Mutating an antibody Fv against LSm6

The target is U6 snRNA-associated Sm-like protein LSm6 from Saccharomycetales, the budding yeasts. The site spans its N-terminal helix and nearby strands and loops, where hydrophobic side chains lie among polar and charged ones.

Target sequence: MDTEEQKKTTNSVANYLSGITSSPVIVKLNNGFEYHGILSSIDGFMNIVLEKCSEQVGSKVVKNYNELFLRGNNVMYISQA

Starting Fv: VH: QVQLQESGPGLVKPSETLSLTCTVSGFSDTFYQIHWVRQAPGKGLEWLGVINDEGETYYNTPFTSRLTISVDTSKNQFSLKLSSVTAADTAVYYCARASLLRFLHWGQGTLVTVSS VL: EIVLTQSPDFQSVTPKEKVTITCRASQSVSTNLHWYQQKPDQSPKLLIKHASQLLSGIPSRFSGSGSGTDFTLTINSLEAEDAATYYCQQHLNGVYTFGQGTKLEIK

Modelled complex:
């Protein structure tokens, strides 16, 4: 039985980001889309829930979401707005 | 309608390995996180760990040395193994599916008693 | 590690009464605090997300408030079906923790 250690390589980033929950953020995905919203949740896999979120392509808002789940493996970066 | 059902032996001897299966059915997207939570009789809820659709796991700290969560994607079955059990591991064990990182779908739970 | 401490552990209540349950976090969780109801012999049920946001289908007599370290769940005009154990929950860094629970029983 291969009991792996928990994968902690991203935990320090997730720990930092949990300190900015309820803050406006910009999330850039690997496909080039940007999501501007309030960071409401993050987990140990870097999955993200945004509230009051706008989806933007080239600075143009193309859709709005009340609540949106973003997969961590699709995230290029997260920055405070 | 997502459904989760826990199954496994109701009785496990001390020092042995507790082994449970969670079968997930119903409509779902391609992404999932399955959590295990337990509740000792008359006690509160205790989160054990989580597995995602890529097989990555994250365990609650007290359990990192004894707990293994795994998935058989061909059967939509999730397994929990807890080694070296004692009477303190007697509990109802739930599997739950997170939605937007919150537990919206729970199995009915299965009681596991650790006793000689 | 974040500890959630609920108060009271147990309360015997009369129908129609206003009931307040508190949850204190050992460090700030902002509004990232959720409330679950567990009726006897049932699985837990999510009532309130993000401190104050009621889930669809939850009666309006339930409300939540708070931010940072101090949170409350309020039941205005308690009904008999509200007899249950209530848990607060948070998940900083992907580690999920629950309060120890508050059991409400009807007198």
């Amino acid at each position: 039985m291969d009991t792996e250690e928990q994968k902690k390589t991203t935990n320090s980033v997730a720990n930092y980001l949990s300190g900015i929950t309820s803050s406006p953020v910009i999330v850039k995905l690997n496909n080039g889309f940007e999501y501007h919203g309030i960071l409401s949740s993050i987990d140990g896999f870097m999955n993200i829930v945004l509230e009051k979120c706008s989806e933007q392509v080239g600075s143009k808002v193309v859709k709005n979401y009340n609540e949106l789940f973003l997969r961590g493996n699709n995230v290029m970066y997260i920055s405070q707005a | 309608q997502v459904q989760l059902q826990e199954s496994g032996p109701g009785l496990v001897k001390p020092s042995e390995t507790l082994s449970l299966t969670c079968t997930v059915s119903g409509f779902s997207d391609t992404f999932y996180q399955i959590h295990w939570v337990r509740q000792a009789p008359g006690k509160g809820l205790e989160w054990l760990g989580v597995i995602n659709d890529e097989g990555e796991t994250y365990y609650n700290t007290p359990f990192t040395s004894r707990l293994t969560i795994s998935v058989d994607t061909s059967k939509n079955q999730f397994s929990l193994k807890l080694s070296s059990v004692t009477a303190a591991d007697t509990a109802v064990y739930y599997c739950a599916r997170a939605s937007l990182l919150r537990f919206l779908h729970w199995g009915q739970g299965t009681l596991v008693t650790v006793s000689s | 590690e974040i500890v959630l401490t609920q108060s009271p552990d147990f309360q015997s209540v009369t129908p129609k009464e206003k009931v307040t349950i508190t949850c204190r976090a050992s460090q700030s969780v902002s509004t990232n605090l959720h409330w679950y109801q567990q009726k006897p012999d049932q699985s837990p049920k999510l009532l309130i997300k993000h401190a104050s946001q009621l889930l669809s289908g939850i009666p309006s007599r339930f409300s939540g408030s708070g931010s940072g370290t101090d949170f409350t769940l309020t039941i205005n005009s308690l009904e008999a079906e509200d007899a249950a154990t209530y848990y607060c929950q948070q998940h900083l860094n992907g580690v999920y923790t629950f309060g120890q629970g508050t059991k409400l029983e009807i007198k």

Every structure and binding effect described here is computed rather than measured. Binder residues are marked HC (heavy chain) or LC (light chain), and unmarked residues belong to the target. Numbering runs sequentially along each chain, without an antibody scheme. Each variant is compared with the working design, the best one so far.

1. Say we engineer HC Y58Q into the binder: gain, loss, or no real change in binding? Prediction: No real change. The CDR-H2 tyrosine rests against N11 and F45, and glutamine against G44 and F45. An aromatic ring seems unnecessary here, but with nothing gained, tyrosine stays.

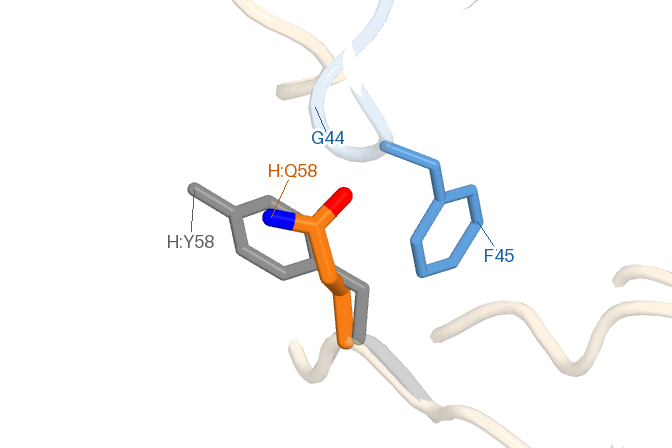
HC Y58Q beside G44 and F45, with the old side chain in gray (overlaid on the new pose), the new in orange and target residues in blue. Each close-up shows one of several predicted models, with close polar atoms joined by dashes; some don't hold up in repeat predictions, and the text doesn't count them.

2. If we introduce LC G94Y, does binding go down? Prediction: Yes, it drops. The CDR-L3 glycine only grazes D43 and G44. Tyrosine packs against these, A14 and I42, and hydrogen-bonds to the backbone of A14 and N15, but HC Y58 loses F45. Accommodating the ring may disturb the neighboring interface.

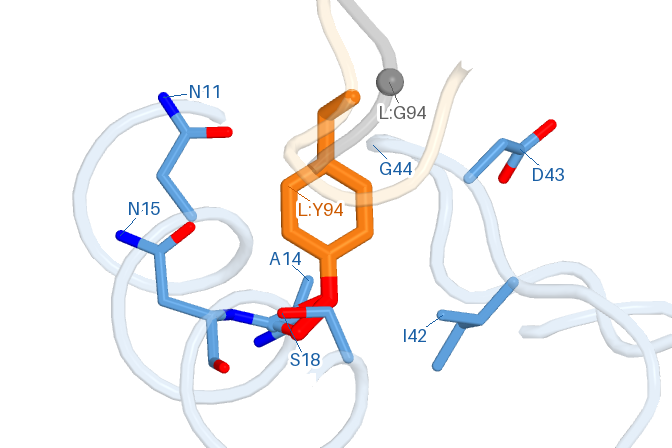
LC G94Y among A14, N15, I42, D43 and G44.

3. Where does the LC G94L variant stand relative to the working design in binding? Prediction: Behind it. Leucine reaches T10 and N11, and LC H50 gains a hydrogen bond to S40, while HC N52 comes off F45. Again a larger residue here coincides with lost heavy-chain packing, suggesting that glycine's smallness matters.

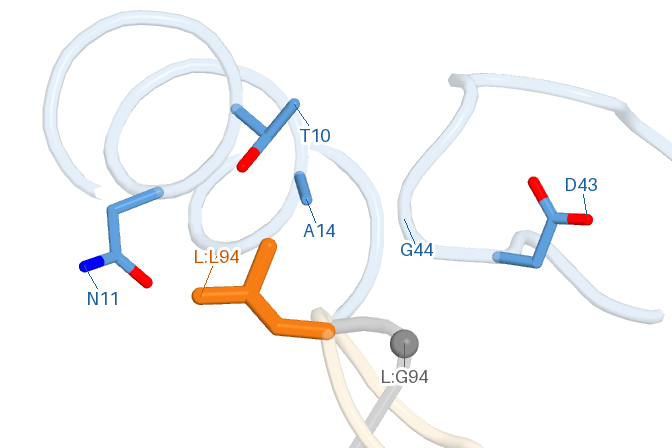
LC G94L with T10, N11, D43 and G44.

4. Does HC Y58Q/L100H with LC N93S/G94N disrupt association with the target? Prediction: Yes, association is disrupted. HC H100 retains leucine's contacts with V49, E67 and F69, but HC Q58 lacks the N11 contact and LC S93 the N15 contact. Although LC H91 gains a bond to the I42 backbone, HC Q33 loses F45 and LC S30 loses S22. No single mutation can be blamed.

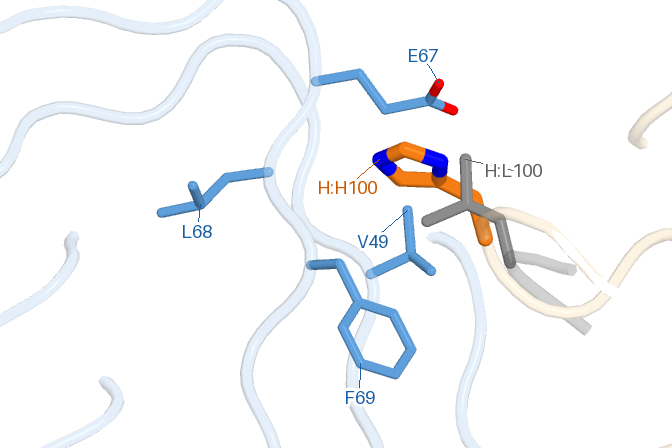
HC L100H beside V49, E67 and F69.

5. Does LC S30Y strengthen the binder's hold on the target? Prediction: No, binding stays roughly where it was. The CDR-L1 serine hydrogen-bonds to S22, whereas tyrosine merely brushes S18, G19, T21 and S22. That bond appears to be worth little, as is common where water can substitute.

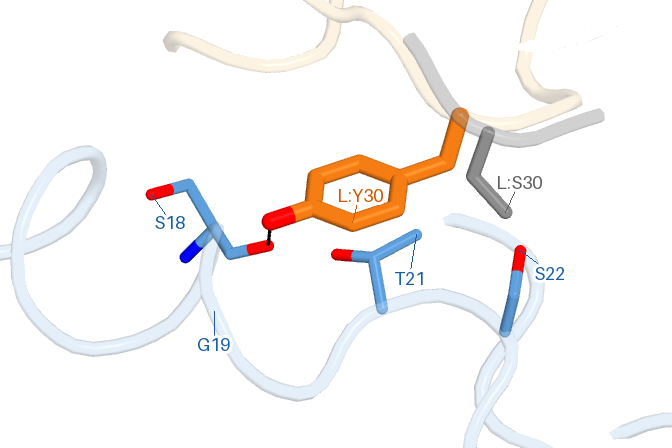
LC S30Y near S18, G19, T21 and S22.

6. Hypothetically, would HC D53R/L100I/L101W with LC G94S make binding worse or better? Prediction: Worse. Beforehand, HC D53 pairs with R71, and HC L101 nestles among S41, I42, D43, V49 and F69. The variant cannot be placed reliably on the target, so its contacts are unknown. Repulsion between arginines and crowding by tryptophan are only possibilities.

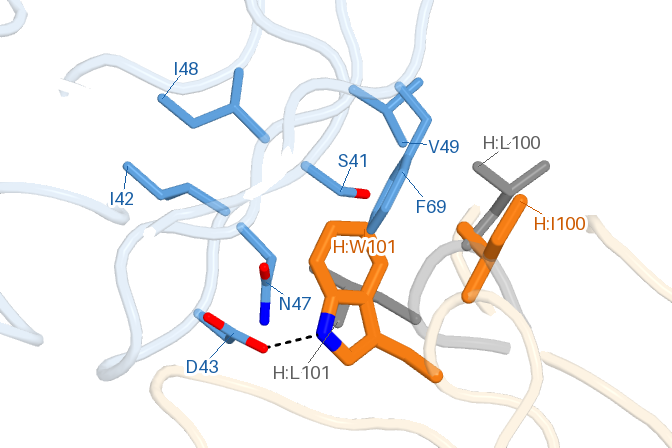
HC L100I/L101W with S41, I42, D43, V49 and F69.

7. Say we build in LC Q53Y: gain, loss, or no real change in binding? Prediction: Loss. The CDR-L2 glutamine hydrogen-bonds to E51, while tyrosine finds no lasting partner. A flexible amide probably meets this carboxylate more easily than a rigid ring can.

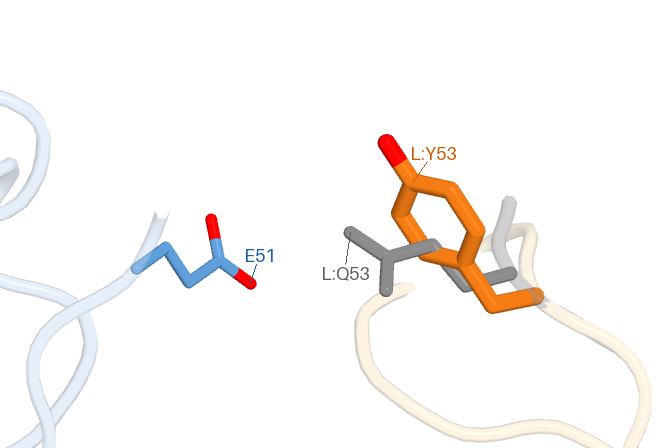
LC Q53Y and E51.

8. If we introduce HC N52D, does binding go down? Prediction: Yes, it drops. The CDR-H2 asparagine lies against F45. Aspartate hardly reaches F45 or R71, and HC Q33 also loses its F45 packing. Since the two side chains have similar shapes, the likely cost is a charge beside a hydrophobic ring.

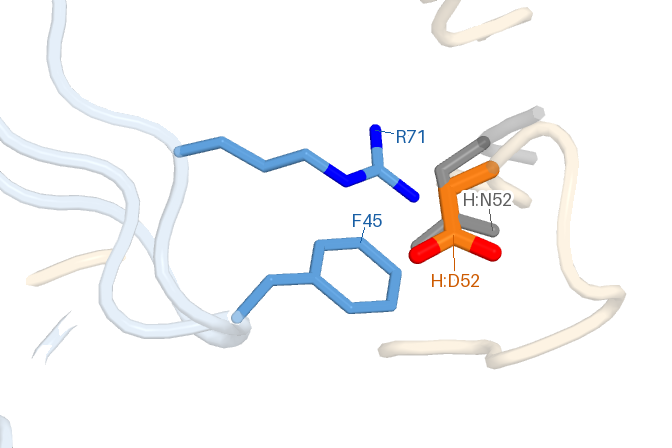
HC N52D near F45 and R71.

9. Where does LC N32V stand against the working design in binding? Prediction: Ahead of it. This CDR-L1 position gives up hydrogen bonds to S41 and the S40 backbone, and valine makes only glancing contact. However, LC H50 now bonds to E51 and LC H91 to the I42 backbone, so valine may let its neighbors settle better. The mutation is carried forward.

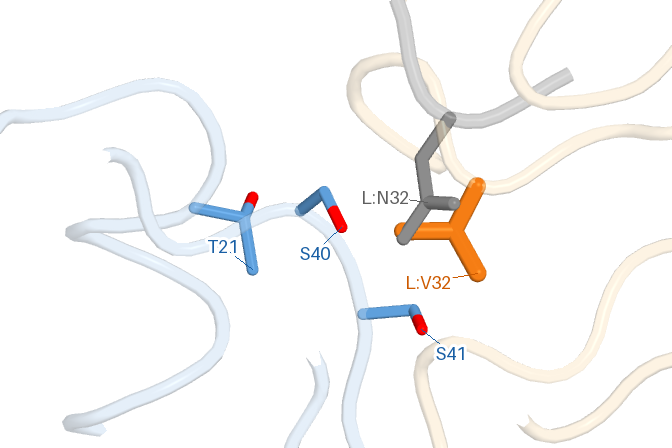
LC N32V beside T21, S40 and S41.

10. Does HC Y58L/S99E/L100N with LC H91N disrupt association? Prediction: No, association is promoted. In CDR-H3, HC N100 trades F69 packing for a hydrogen bond to E67, and HC E99, like the serine before it, has no stable contact. HC L58 covers G44 and F45 as tyrosine did. LC N91 lacks the I42 bond, LC H50 switches its bond from E51 to S40, and LC L92 gains L17. The credit cannot be divided, and all four mutations enter the working design.

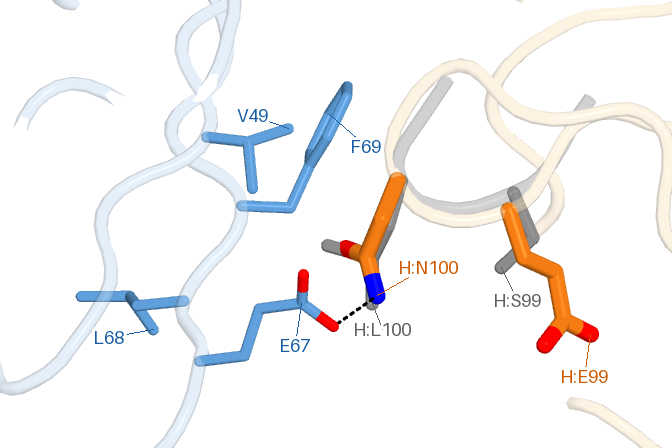
HC S99E/L100N with V49, E67 and F69.

11. Does LC N93V strengthen the hold on the target? Prediction: No, binding gets weaker. Valine packs against L17, which the CDR-L3 asparagine only skims, but LC L92 loses its own L17 contact. The new side chain may simply displace a useful neighbor.

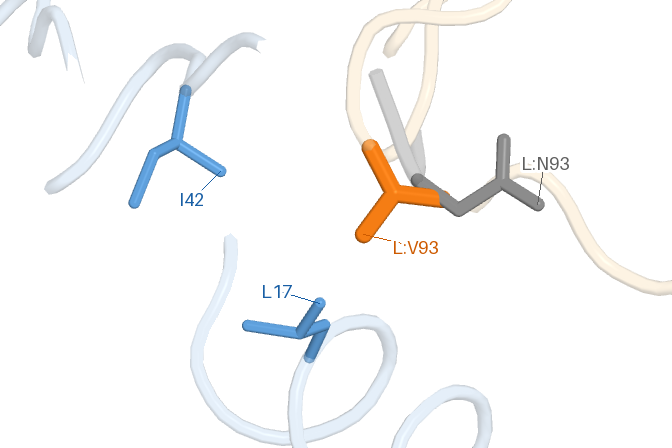
LC N93V near L17 and I42.

12. Would HC Y32G/Q33Y/E54D/L58N make binding worse or better? Prediction: Worse. In CDR-H1, HC Y33 bonds to N47 in place of D43, and HC position 32 remains out of contact. The shorter HC D54 loses the R71 salt bridge and the N73 hydrogen bond, while HC N58 largely withdraws from G44 and F45. Any of these changes could contribute.

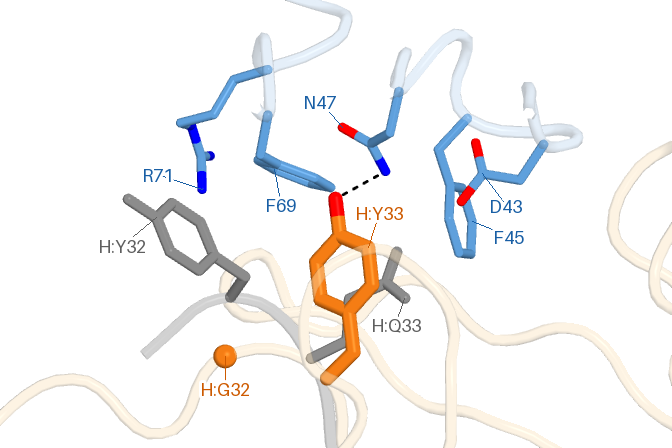
HC Y32G/Q33Y with D43, F45 and N47.

13. Say we engineer in HC F103L: gain, loss, or no real change in binding? Prediction: Gain. Neither side chain at this CDR-H3 position steadily touches the target. HC L101 adds N47 and the LC E1 backbone bonds to N11, yet HC Q33 and HC L58 lose packing around F45. The contacts offer no clear explanation, though the loop may sit differently. The working design keeps leucine.

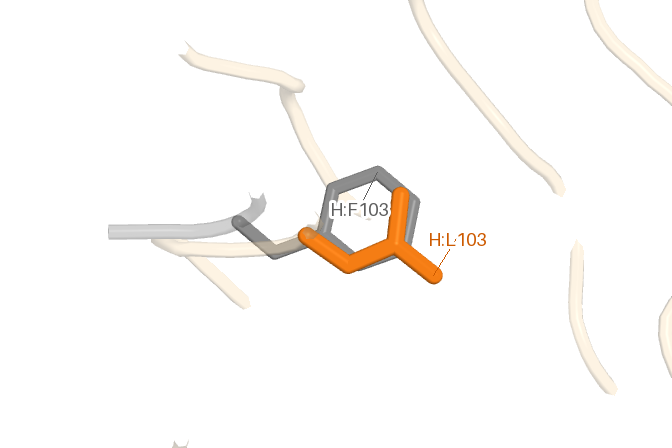
HC F103L, with no target residue close enough to draw.

14. If we introduce LC L92I, does binding go down? Prediction: No, it holds steady. Leucine lies along A14, L17 and S18 of the helix, and isoleucine shifts to S18 and T21. Added packing by HC Q33 and HC L58 may offset lost hydrogen bonds from LC E1 and LC T31. Leucine stays.

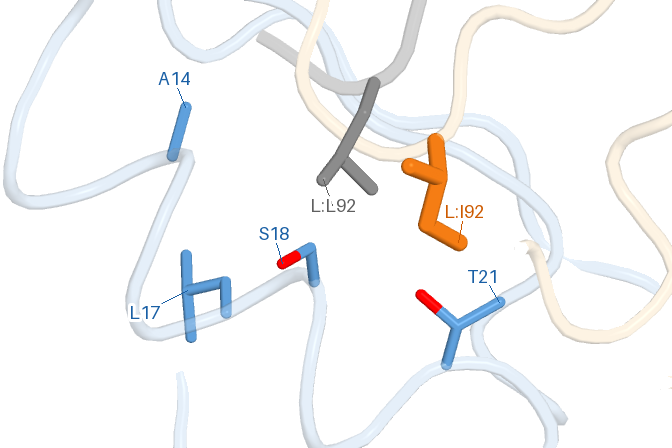
LC L92I beside A14, L17, S18 and T21.

15. Where does LC H50N stand relative to the working design in binding? Prediction: Level with it. The CDR-L2 histidine both packs against S40 and hydrogen-bonds to it. Asparagine preserves the bond and exchanges the packing for a bond to E51, apparently an even trade, so histidine remains.

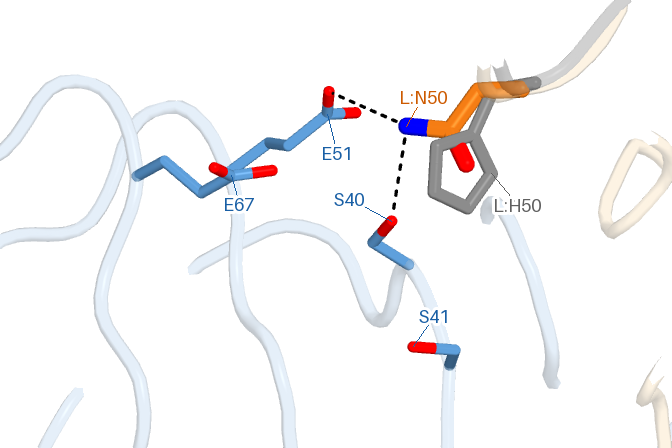
LC H50N with S40, S41, E51 and E67.

16. Does HC T57S disrupt association? Prediction: No, association is unaffected. Both CDR-H2 residues only graze F45, so the methyl group seems dispensable. HC L58 regains G44 and F45 without evident benefit, and the mutation is not adopted.

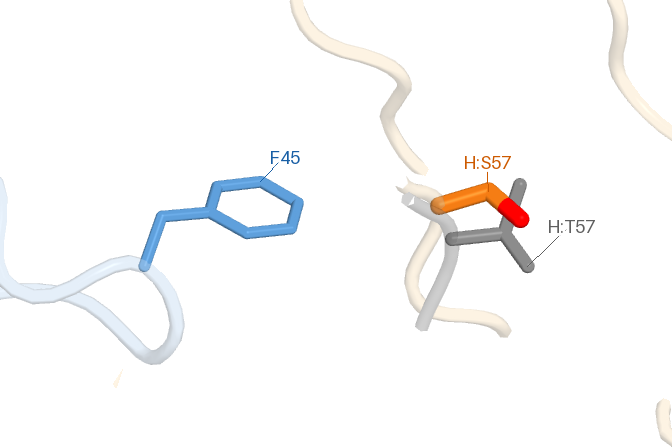
HC T57S near F45.

17. Does HC L58D/N100F with LC L92D/N93G strengthen the hold on the target? Prediction: No, binding stays about the same. HC F100 loses the E67 hydrogen bond but extends its packing to L68 and F69, and HC D58 meets F45. LC D92 leaves A14 and L17 and bonds to T21, while LC G93 bonds backbone to backbone with I42, replacing a bond to T10. Gains and losses may cancel, and the working design is unchanged.

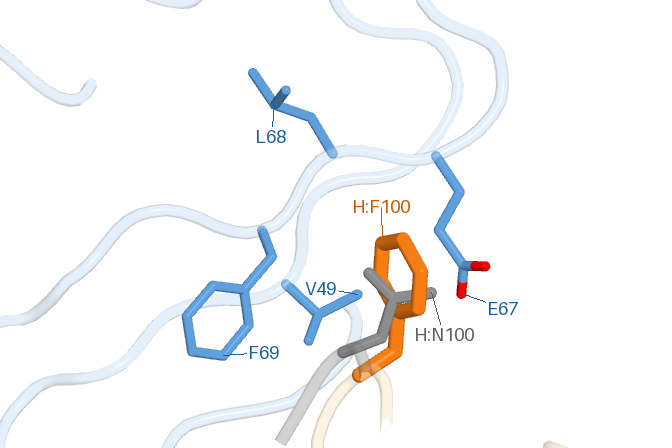
HC N100F beside V49, E67, L68 and F69.

18. Hypothetically, would HC D53Y make binding worse or better? Prediction: Neither. Tyrosine gives up the CDR-H2 aspartate's salt bridge to R71 and finds no replacement. The bonds from HC E54 to N73 and LC E1 to N11 also disappear, suggesting that these polar links add little overall.

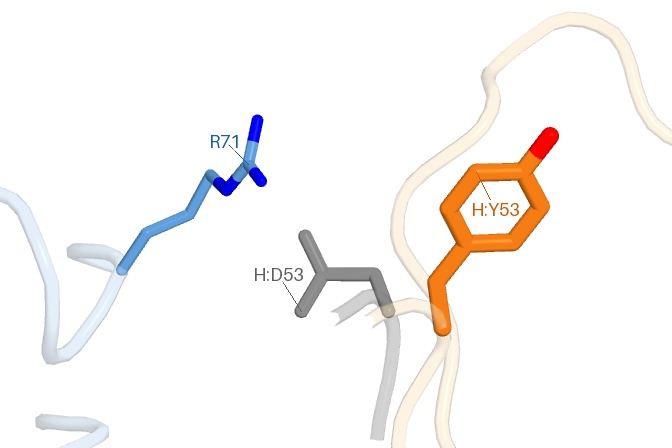
HC D53Y and R71.

The best design is variant 13, which carries HC Y58L/S99E/L100N/F103L and LC N32V/H91N. It is predicted to bind far better than the starting Fv, with a confidently modelled interface.

Final Fv: VH: QVQLQESGPGLVKPSETLSLTCTVSGFSDTFYQIHWVRQAPGKGLEWLGVINDEGETLYNTPFTSRLTISVDTSKNQFSLKLSSVTAADTAVYYCARAENLRLLHWGQGTLVTVSS VL: EIVLTQSPDFQSVTPKEKVTITCRASQSVSTVLHWYQQKPDQSPKLLIKHASQLLSGIPSRFSGSGSGTDFTLTINSLEAEDAATYYCQQNLNGVYTFGQGTKLEIK

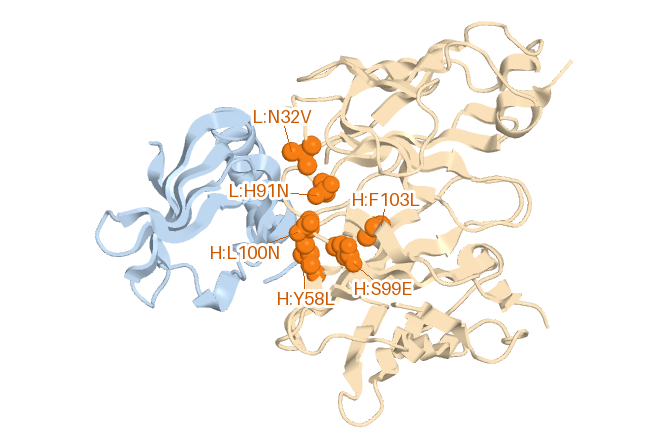
The final complex, with the target in pale blue, the binder in pale orange and side chains that differ from the start as orange spheres.

The predictions favor a binder that sets hydrophobic HC L101 against the strand surface around I42, V49 and F69, with HC F31 on F69 and R71, and HC V50 and HC E56 against F45. Polar partners surround this patch: HC N100 and the positive HC R102 and LC K49 for E67, HC Q33 for D43, and the amide of LC Q53 for E51. Most of these roles are inferred from contacts, since among them only LC Q53 is mutated alone.

Single mutations favor aliphatic side chains at LC V32 and HC L103, although neither makes much direct contact. Along the target helix, LC position 92 accepts leucine or isoleucine. The predictions argue against bulk at LC G94, valine at LC N93, tyrosine at LC Q53 and a negative charge at HC N52, so judge each mutation by what its neighbors lose as well as by what it touches.